The target is thioredoxin from Eleusine coracana subsp. coracana.

Target sequence: MLRISFRASVMAAGIADEKKPAVFYYTAVWCGPCRAIAPVISKLSDMYPSIPVYKVDIDMDGLGSKLGPLKIFSVPTFHFYHKGEKASEVVGADVKKLEAAMENLHK

Starting nanobody (VHH), numbered sequentially along the chain: QVKLQQSGGGLVQPGGSLRLSCAASESLDNLFRAGWYRQAPGNQRELVATITNDGTLNYADSVKGRFTISRDNAKNTVYLQMNNLEPGDTAVYYCNLIVLVGTSRHVFYWGQGTQVTVSS

Modelled complex:
């Protein structure tokens, strides 16, 4: 199940400290493609319960200046972290790539 | 893919006016939202004004009644008219466009920034 939105600074610190994989799902309330992919990421989160999926609202206070350094240039965007490093990403509402990236992260 | 070219900044005395321009390299037919943001040294980037594709306007409280965002569809350009400028308006101003690409994502494009300095 998707986890509630998380502050960017806390997520960055959490990534550096985690030996477990993690997924950051960048989204916005007004984003149509984000609403379309939401059931898919929710299902994948349930399928891989050992992989936390953090839903990050890009309109959250204080996040705007951090999107560039995090290389977030569109929504939806998914960043896949393994051993504290970004292993891959999926840009856009691409179900096939999202499924493959979750499967690869799990293995 | 879309490139934004900003112009119109500069040095102005308090009470003066400037108009900032943000010209897009491509048509704005799929524009969801245009906006202006500003960042002073040592501060976070803050929202100044936005206009959405349905015509909805939003302004920061600090600029209401003094600044006006507008767009010229024929010129693929977004403007910020800045009147009654104050020293607190000194910042680098960035235009931002959010464009729907196909049906798969909203893409953010940022201008290069334009310095506005309000100084006596």
């Amino acid at each position: 199940m998707l986890r509630i939105s998380f502050r960017a600074s806390v997520m960055a610190a959490g990534i550096a400290d985690e030996k477990k994989p993690a997924v950051f799902y960048y989204t916005a309330v007004w984003c149509g493609p984000c609403r379309a992919i939401a059931p898919v990421i929710s299902k994948l989160s349930d399928m891989y319960p050992s992989i936390p999926v953090y839903k990050v609202d890009i309109d959250m206070d204080g996040l705007g200046s951090k999107l560039g350094p995090l290389k977030i240039f569109s929504v939806p965007t998914f960043h896949f972290y393994h051993k504290g490093e970004k292993a891959s990403e999926v840009v856009g509402a691409d179900v096939k790539k999202l499924e493959a990236a979750m499967e690869n992260l799990h293995k | 893919q879309v490139k934004l070219q900003q112009s119109g900044g500069g040095l102005v005395q308090p009470g003066g006016s400037l108009r900032l321009s943000c010209a897009a390299s491509e048509s704005l037919d799929n524009l969801f939202r245009a906006g202006w943001y500003r960042q002073a040294p040592g501060n976070q980037r803050e929202l100044v004004a936005t206009i959405t594709n349905d015509g909805t306007l939003n302004y920061a409280d600090s600029v209401k009644g003094r600044f006006t965002i507008s767009r010229d569809n024929a010129k693929n350009t977004v403007y910020l008219q800045m009147n009654n400028l104050e020293p607190g308006d000194t910042a680098v101003y960035y235009c931002n466009l959010i464009v729907l690409v196909g049906t798969s994502r909203h893409v953010f494009y940022w201008g290069q920034g334009t310095q506005v300095t309000v100084s006596s």

Every structure and every judgment about binding here comes from computation, and none from experiment.

The first variant, F108→V in the binder's CDR3, scores below the starting design. F108 lies against target I58, I72, F73, S74 and V75, and its backbone hydrogen-bonds to F73. With valine, the complex cannot be modelled reliably. A short, branched side chain probably cannot cover this largely hydrophobic patch as a phenyl ring does. The starting sequence remains the working design.

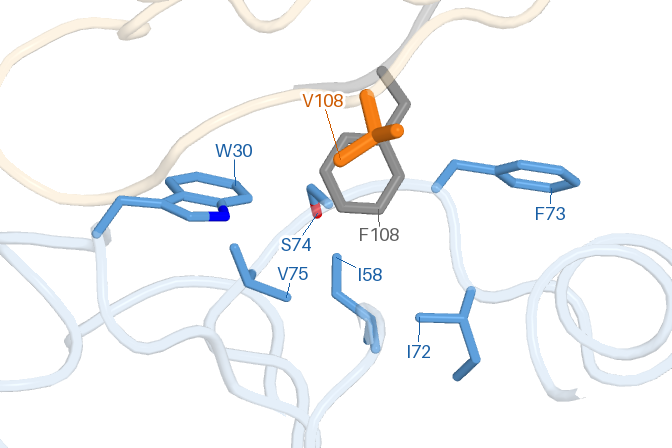
F108→V beside target I58 and I72 to V75, with the old side chain in gray, the new one in orange and target residues in blue. Each close-up shows one of several predicted models, with close polar atoms joined by dashes; the discussion ignores those that don't recur across predictions.

R105→L, also in CDR3, gives a predicted loss. Arginine touches target S74 and G92, whereas leucine keeps S74 and trades G92 for V91. Binder framework residue R45 also meets target G64, which suggests a shift in how the nanobody sits. The new hydrophobic contact apparently does not make up for losing a long, polar side chain.

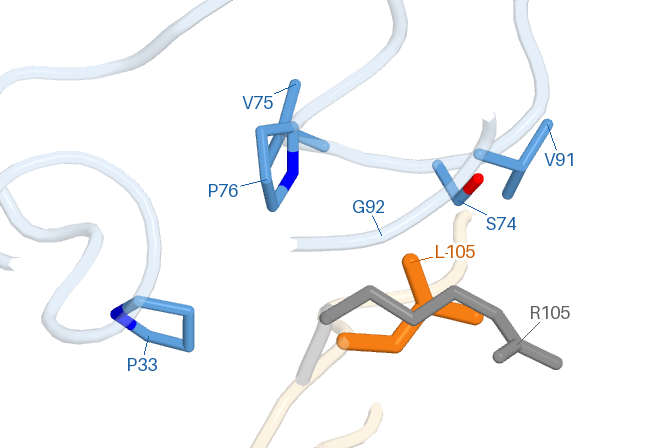
R105→L among target S74, V91 and G92.

With F108→P, the predicted loss is large, and no dependable placement of the binder emerges. Proline removes the aromatic ring, restricts the backbone and has no amide hydrogen to donate. It may therefore disrupt the backbone pairing with target F73 as well as the packing, which would explain why it fares worse than valine.

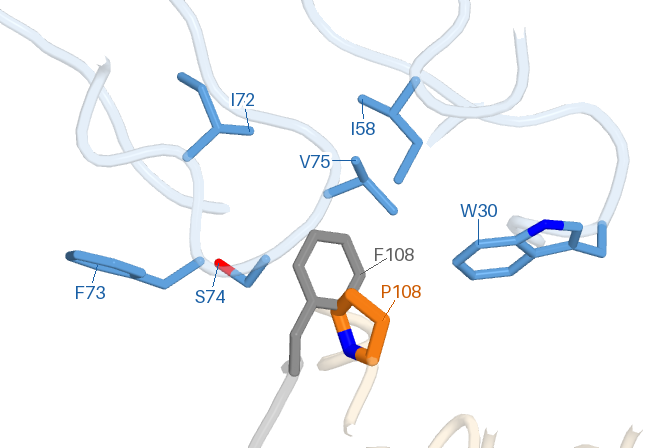
F108→P near target I58, I72, F73 and V75.

R33→Y, in CDR1, scores far below the working design. The arginine only grazes target W30 and D59, yet with tyrosine the binding arrangement becomes uncertain. Such light contacts hardly explain so large an effect, although a positive charge near the acidic D59 may matter more than they suggest.

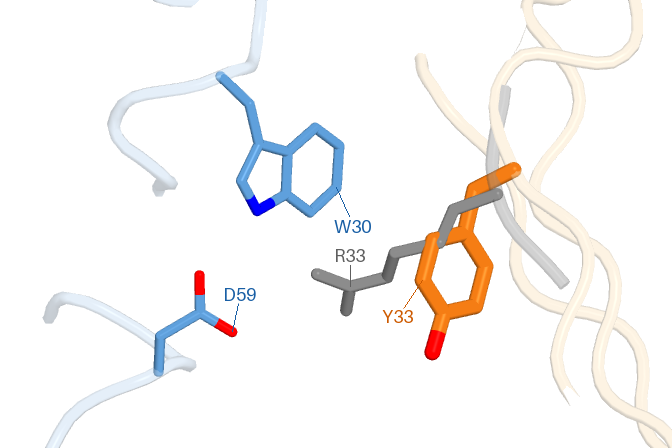
R33→Y with target W30 and D59.

At the neighbouring CDR1 position, F32→D brings a predicted loss. Phenylalanine rests against the indole ring of target W30, and the aspartate variant yields no trustworthy complex. A small, negatively charged group is plausibly a poor partner for that broad aromatic face.

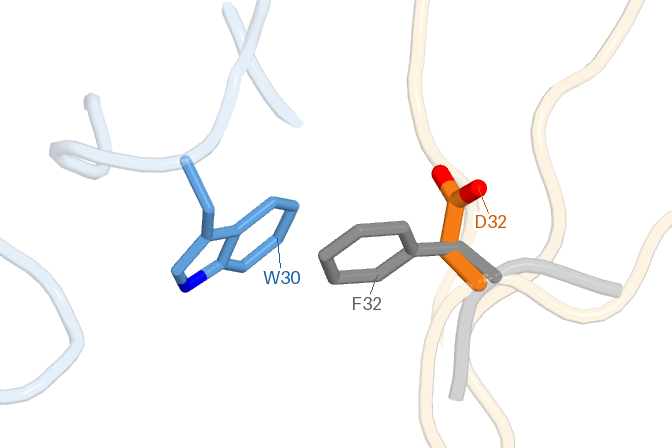
F32→D next to target W30.

F32→V falls far below the working design, again without a well-defined binding position. Valine is hydrophobic like the phenylalanine it replaces, so that property alone seems insufficient beside target W30. Reach and shape probably count too.

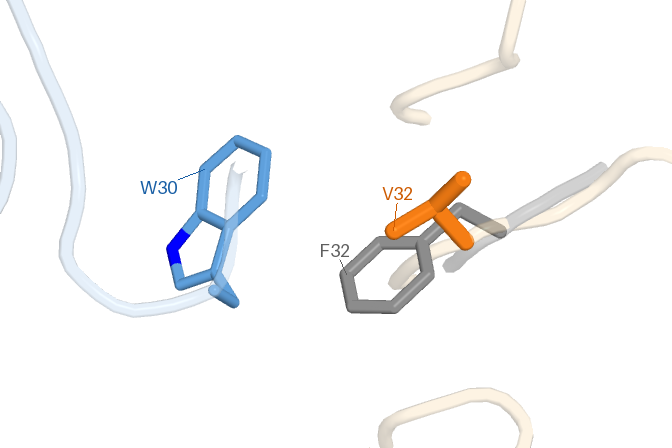
F32→V next to target W30.

Combining R33→N in CDR1 with I98→V and V107→T in CDR3 produces a predicted loss. N33 makes no consistent contact, giving up the arginine's light touch on target W30 and D59. V98 still meets W30, as isoleucine does, and T107 turns a packing contact with target S74 into a hydrogen bond. That bond is not enough to carry the combination, but the loss cannot be assigned to any one substitution.

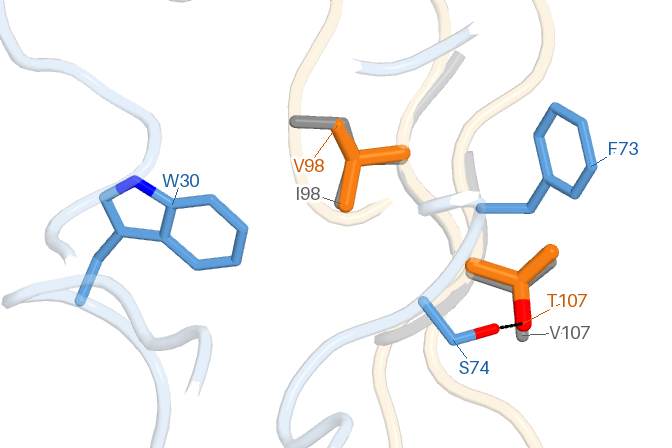
V107→T and I98→V with target W30, F73 and S74.

S104→D, in CDR3, scores above the working design. Serine makes a backbone hydrogen bond with target A93, and aspartate retains it while also nestling against that residue. No salt bridge appears, so the benefit may come from a closer fit or a better-supported loop shape. D104 is carried forward.

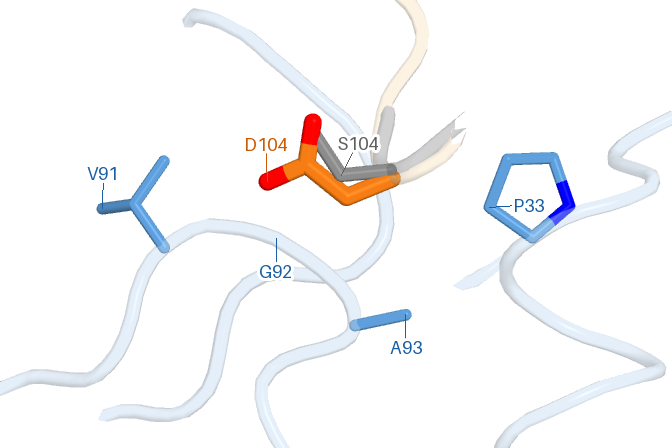
S104→D beside target V91, G92 and A93.

On this new background, R105→L gives a large predicted loss. Arginine here contacts target G92, while leucine again settles against S74 and V91. Binder framework residues Q44 and R45 pick up contacts with target G62 and G64, respectively. Leucine loses on both backgrounds despite these additions, so a wider footprint need not mean a better interface.

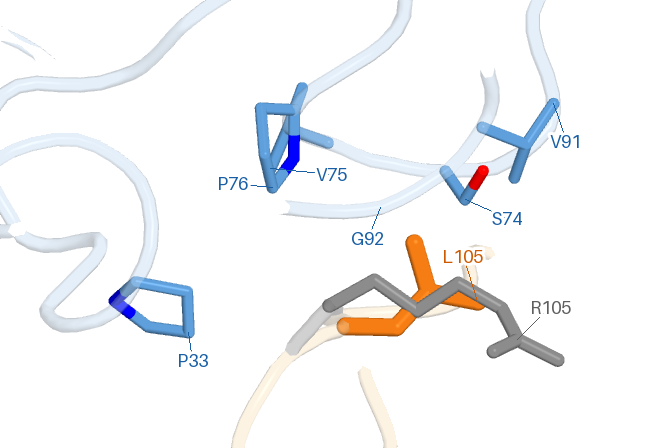
R105→L on the D104 background, with target S74, V91 and G92.

The variant with I98→V, D104→S and F108→Y scores far below the working design, and its docking is too uncertain to read contacts from. It shortens a side chain that touches target W30, undoes the earlier gain beside A93, and adds a hydroxyl to the ring lying against I58 and F73. Burying a hydroxyl without a partner can be costly, but the three effects cannot be separated here.

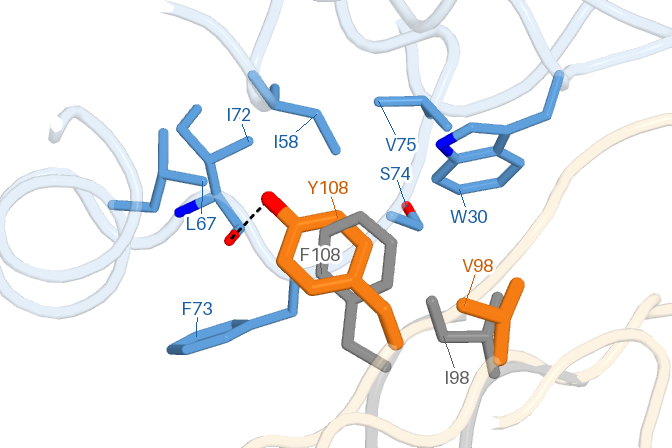
F108→Y and I98→V with target W30, I58, F73 and V75.

F32→R scores about level with the working design. Arginine lies against target W30 just as phenylalanine does. Its long chain and flat guanidinium group can stack on an indole, perhaps supplying the reach and surface that aspartate and valine lack. With nothing gained, F32 stays.

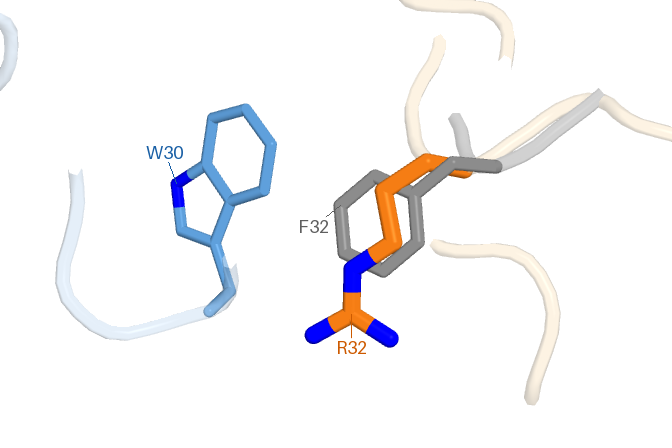
F32→R next to target W30.

For D104→I, the result is a predicted loss. The backbone hydrogen bond to target A93 survives, but the additional packing against A93 disappears, while binder R105 gains a contact with target V91. Serine, aspartate and isoleucine all make the same backbone bond, so their differences probably lie in the side chain, where a small polar group may suit the loop better than a branched hydrocarbon.

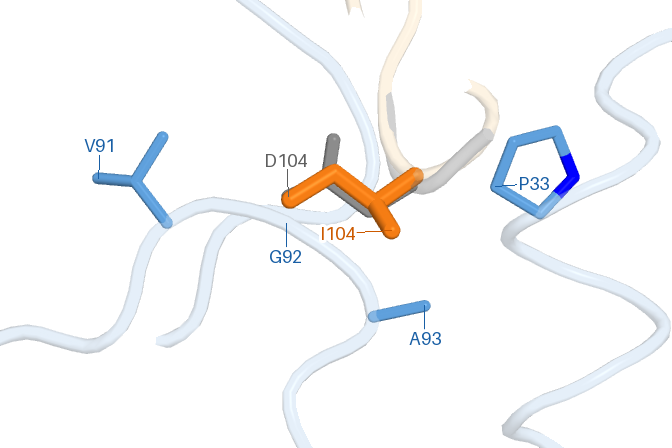
D104→I beside target V91, G92 and A93.

I98→F also comes in below the working design. Phenylalanine keeps the contact with target W30 and extends to I58. The contacts do not explain the loss, though a larger ring might crowd binder F108, which already touches I58.

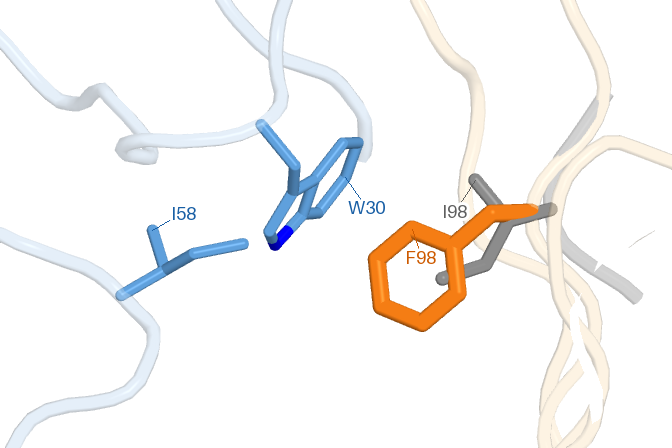
I98→F with target W30 and I58.

Three CDR3 substitutions, T103→S, R105→Q and H106→Y, together give a predicted gain. S103, like threonine, only brushes target P33. Q105 keeps the contact with G92 and adds a hydrogen bond to target S74, which leucine's side chain cannot make. Y106 preserves histidine's contacts with target W30, C31 and P33, in the thioredoxin active-site motif, along with the backbone hydrogen bond to V75. The new bond and the larger ring are both plausible contributors, but neither is tested alone. All three substitutions enter the working design.

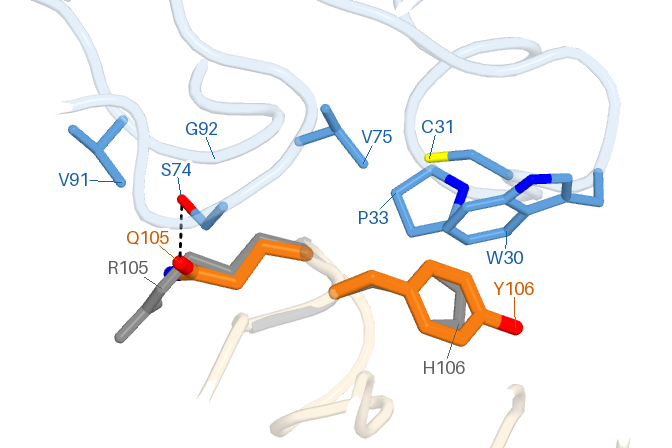
H106→Y and R105→Q with target W30, C31, P33, S74, V75 and G92.

F32→H scores above this updated design and is kept. Histidine sits against target W30 as phenylalanine does, so the contacts alone do not account for the gain. It does fit the pattern at this position, where side chains ending in a sizeable flat group do well and the short aspartate and valine do poorly.

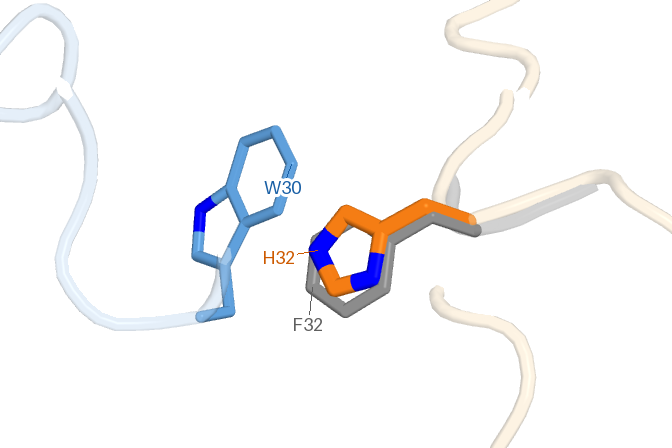
F32→H next to target W30.

Making D104→Y, Y106→F and F108→Y together leads to a large predicted loss, with no reliable model of the complex. Each altered residue makes a backbone hydrogen bond in the working design, to target A93, V75 and F73, respectively. The variant adds bulk at the first site, removes a hydroxyl at the second and adds one at the third. F108→Y appears in both combinations that leave the docking unresolved, which makes it suspect without isolating it as the cause.

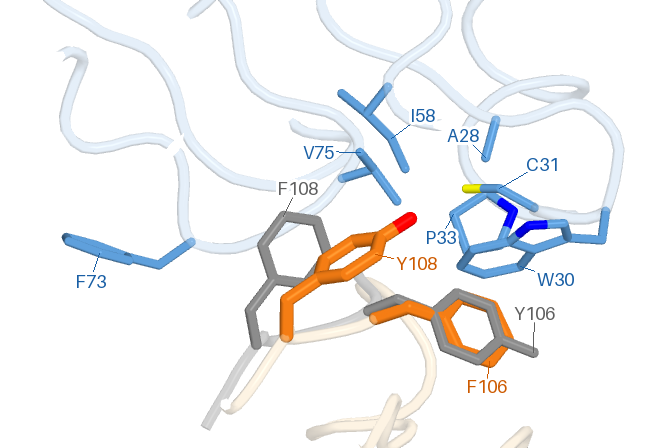
F108→Y and Y106→F with target W30, C31, P33, I58, F73 and V75.

The best design overall carries F32→H, T103→S, S104→D, R105→Q and H106→Y. It scores far above the start, and its interface is predicted with confidence.

Final sequence: QVKLQQSGGGLVQPGGSLRLSCAASESLDNLHRAGWYRQAPGNQRELVATITNDGTLNYADSVKGRFTISRDNAKNTVYLQMNNLEPGDTAVYYCNLIVLVGSDQYVFYWGQGTQVTVSS

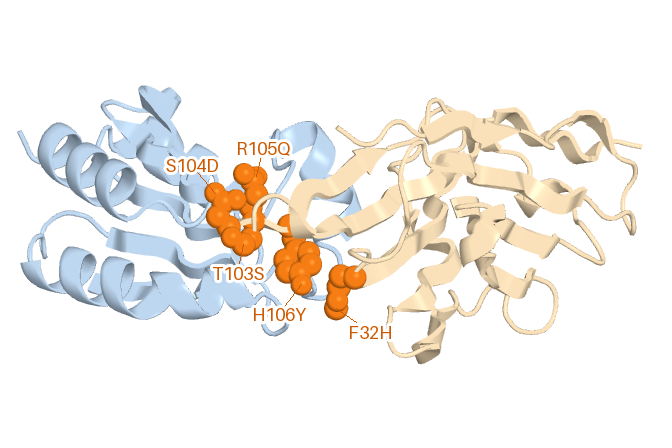
The whole final complex, with the target in pale blue, the binder in pale orange and the side chains that differ from the start as orange spheres.

Against this target, the predictions favor a CDR3 that pairs its backbone with target loops, through binder D104 to A93, Y106 to V75 and F108 to F73. Position 108 prefers phenylalanine over the patch around target I58 and I72 to V75. Position 106 accommodates an aromatic ring against target W30, C31 and P33, with tyrosine in the best design. Aspartate is the preferred residue tried at 104, and the polar glutamine at 105 offers target S74 a hydrogen bond, though its benefit is seen only in combination. Binder V107 and L100 add packing against target S74 and P33, respectively.

Around target W30, the predictions favor a flat side chain with enough reach at binder position 32, ideally histidine, and isoleucine over phenylalanine at 98. They also favor keeping binder R33, which forms a salt bridge with target D59 in the final model. The choices they disfavor are valine or proline at 108, aspartate or valine at 32, tyrosine at 33, isoleucine at 104 and leucine at 105, with tyrosine at 108 remaining doubtful. Extra hydrophobic contacts do not reliably improve predicted binding here, so each side chain is best matched to the shape and polarity of its own site.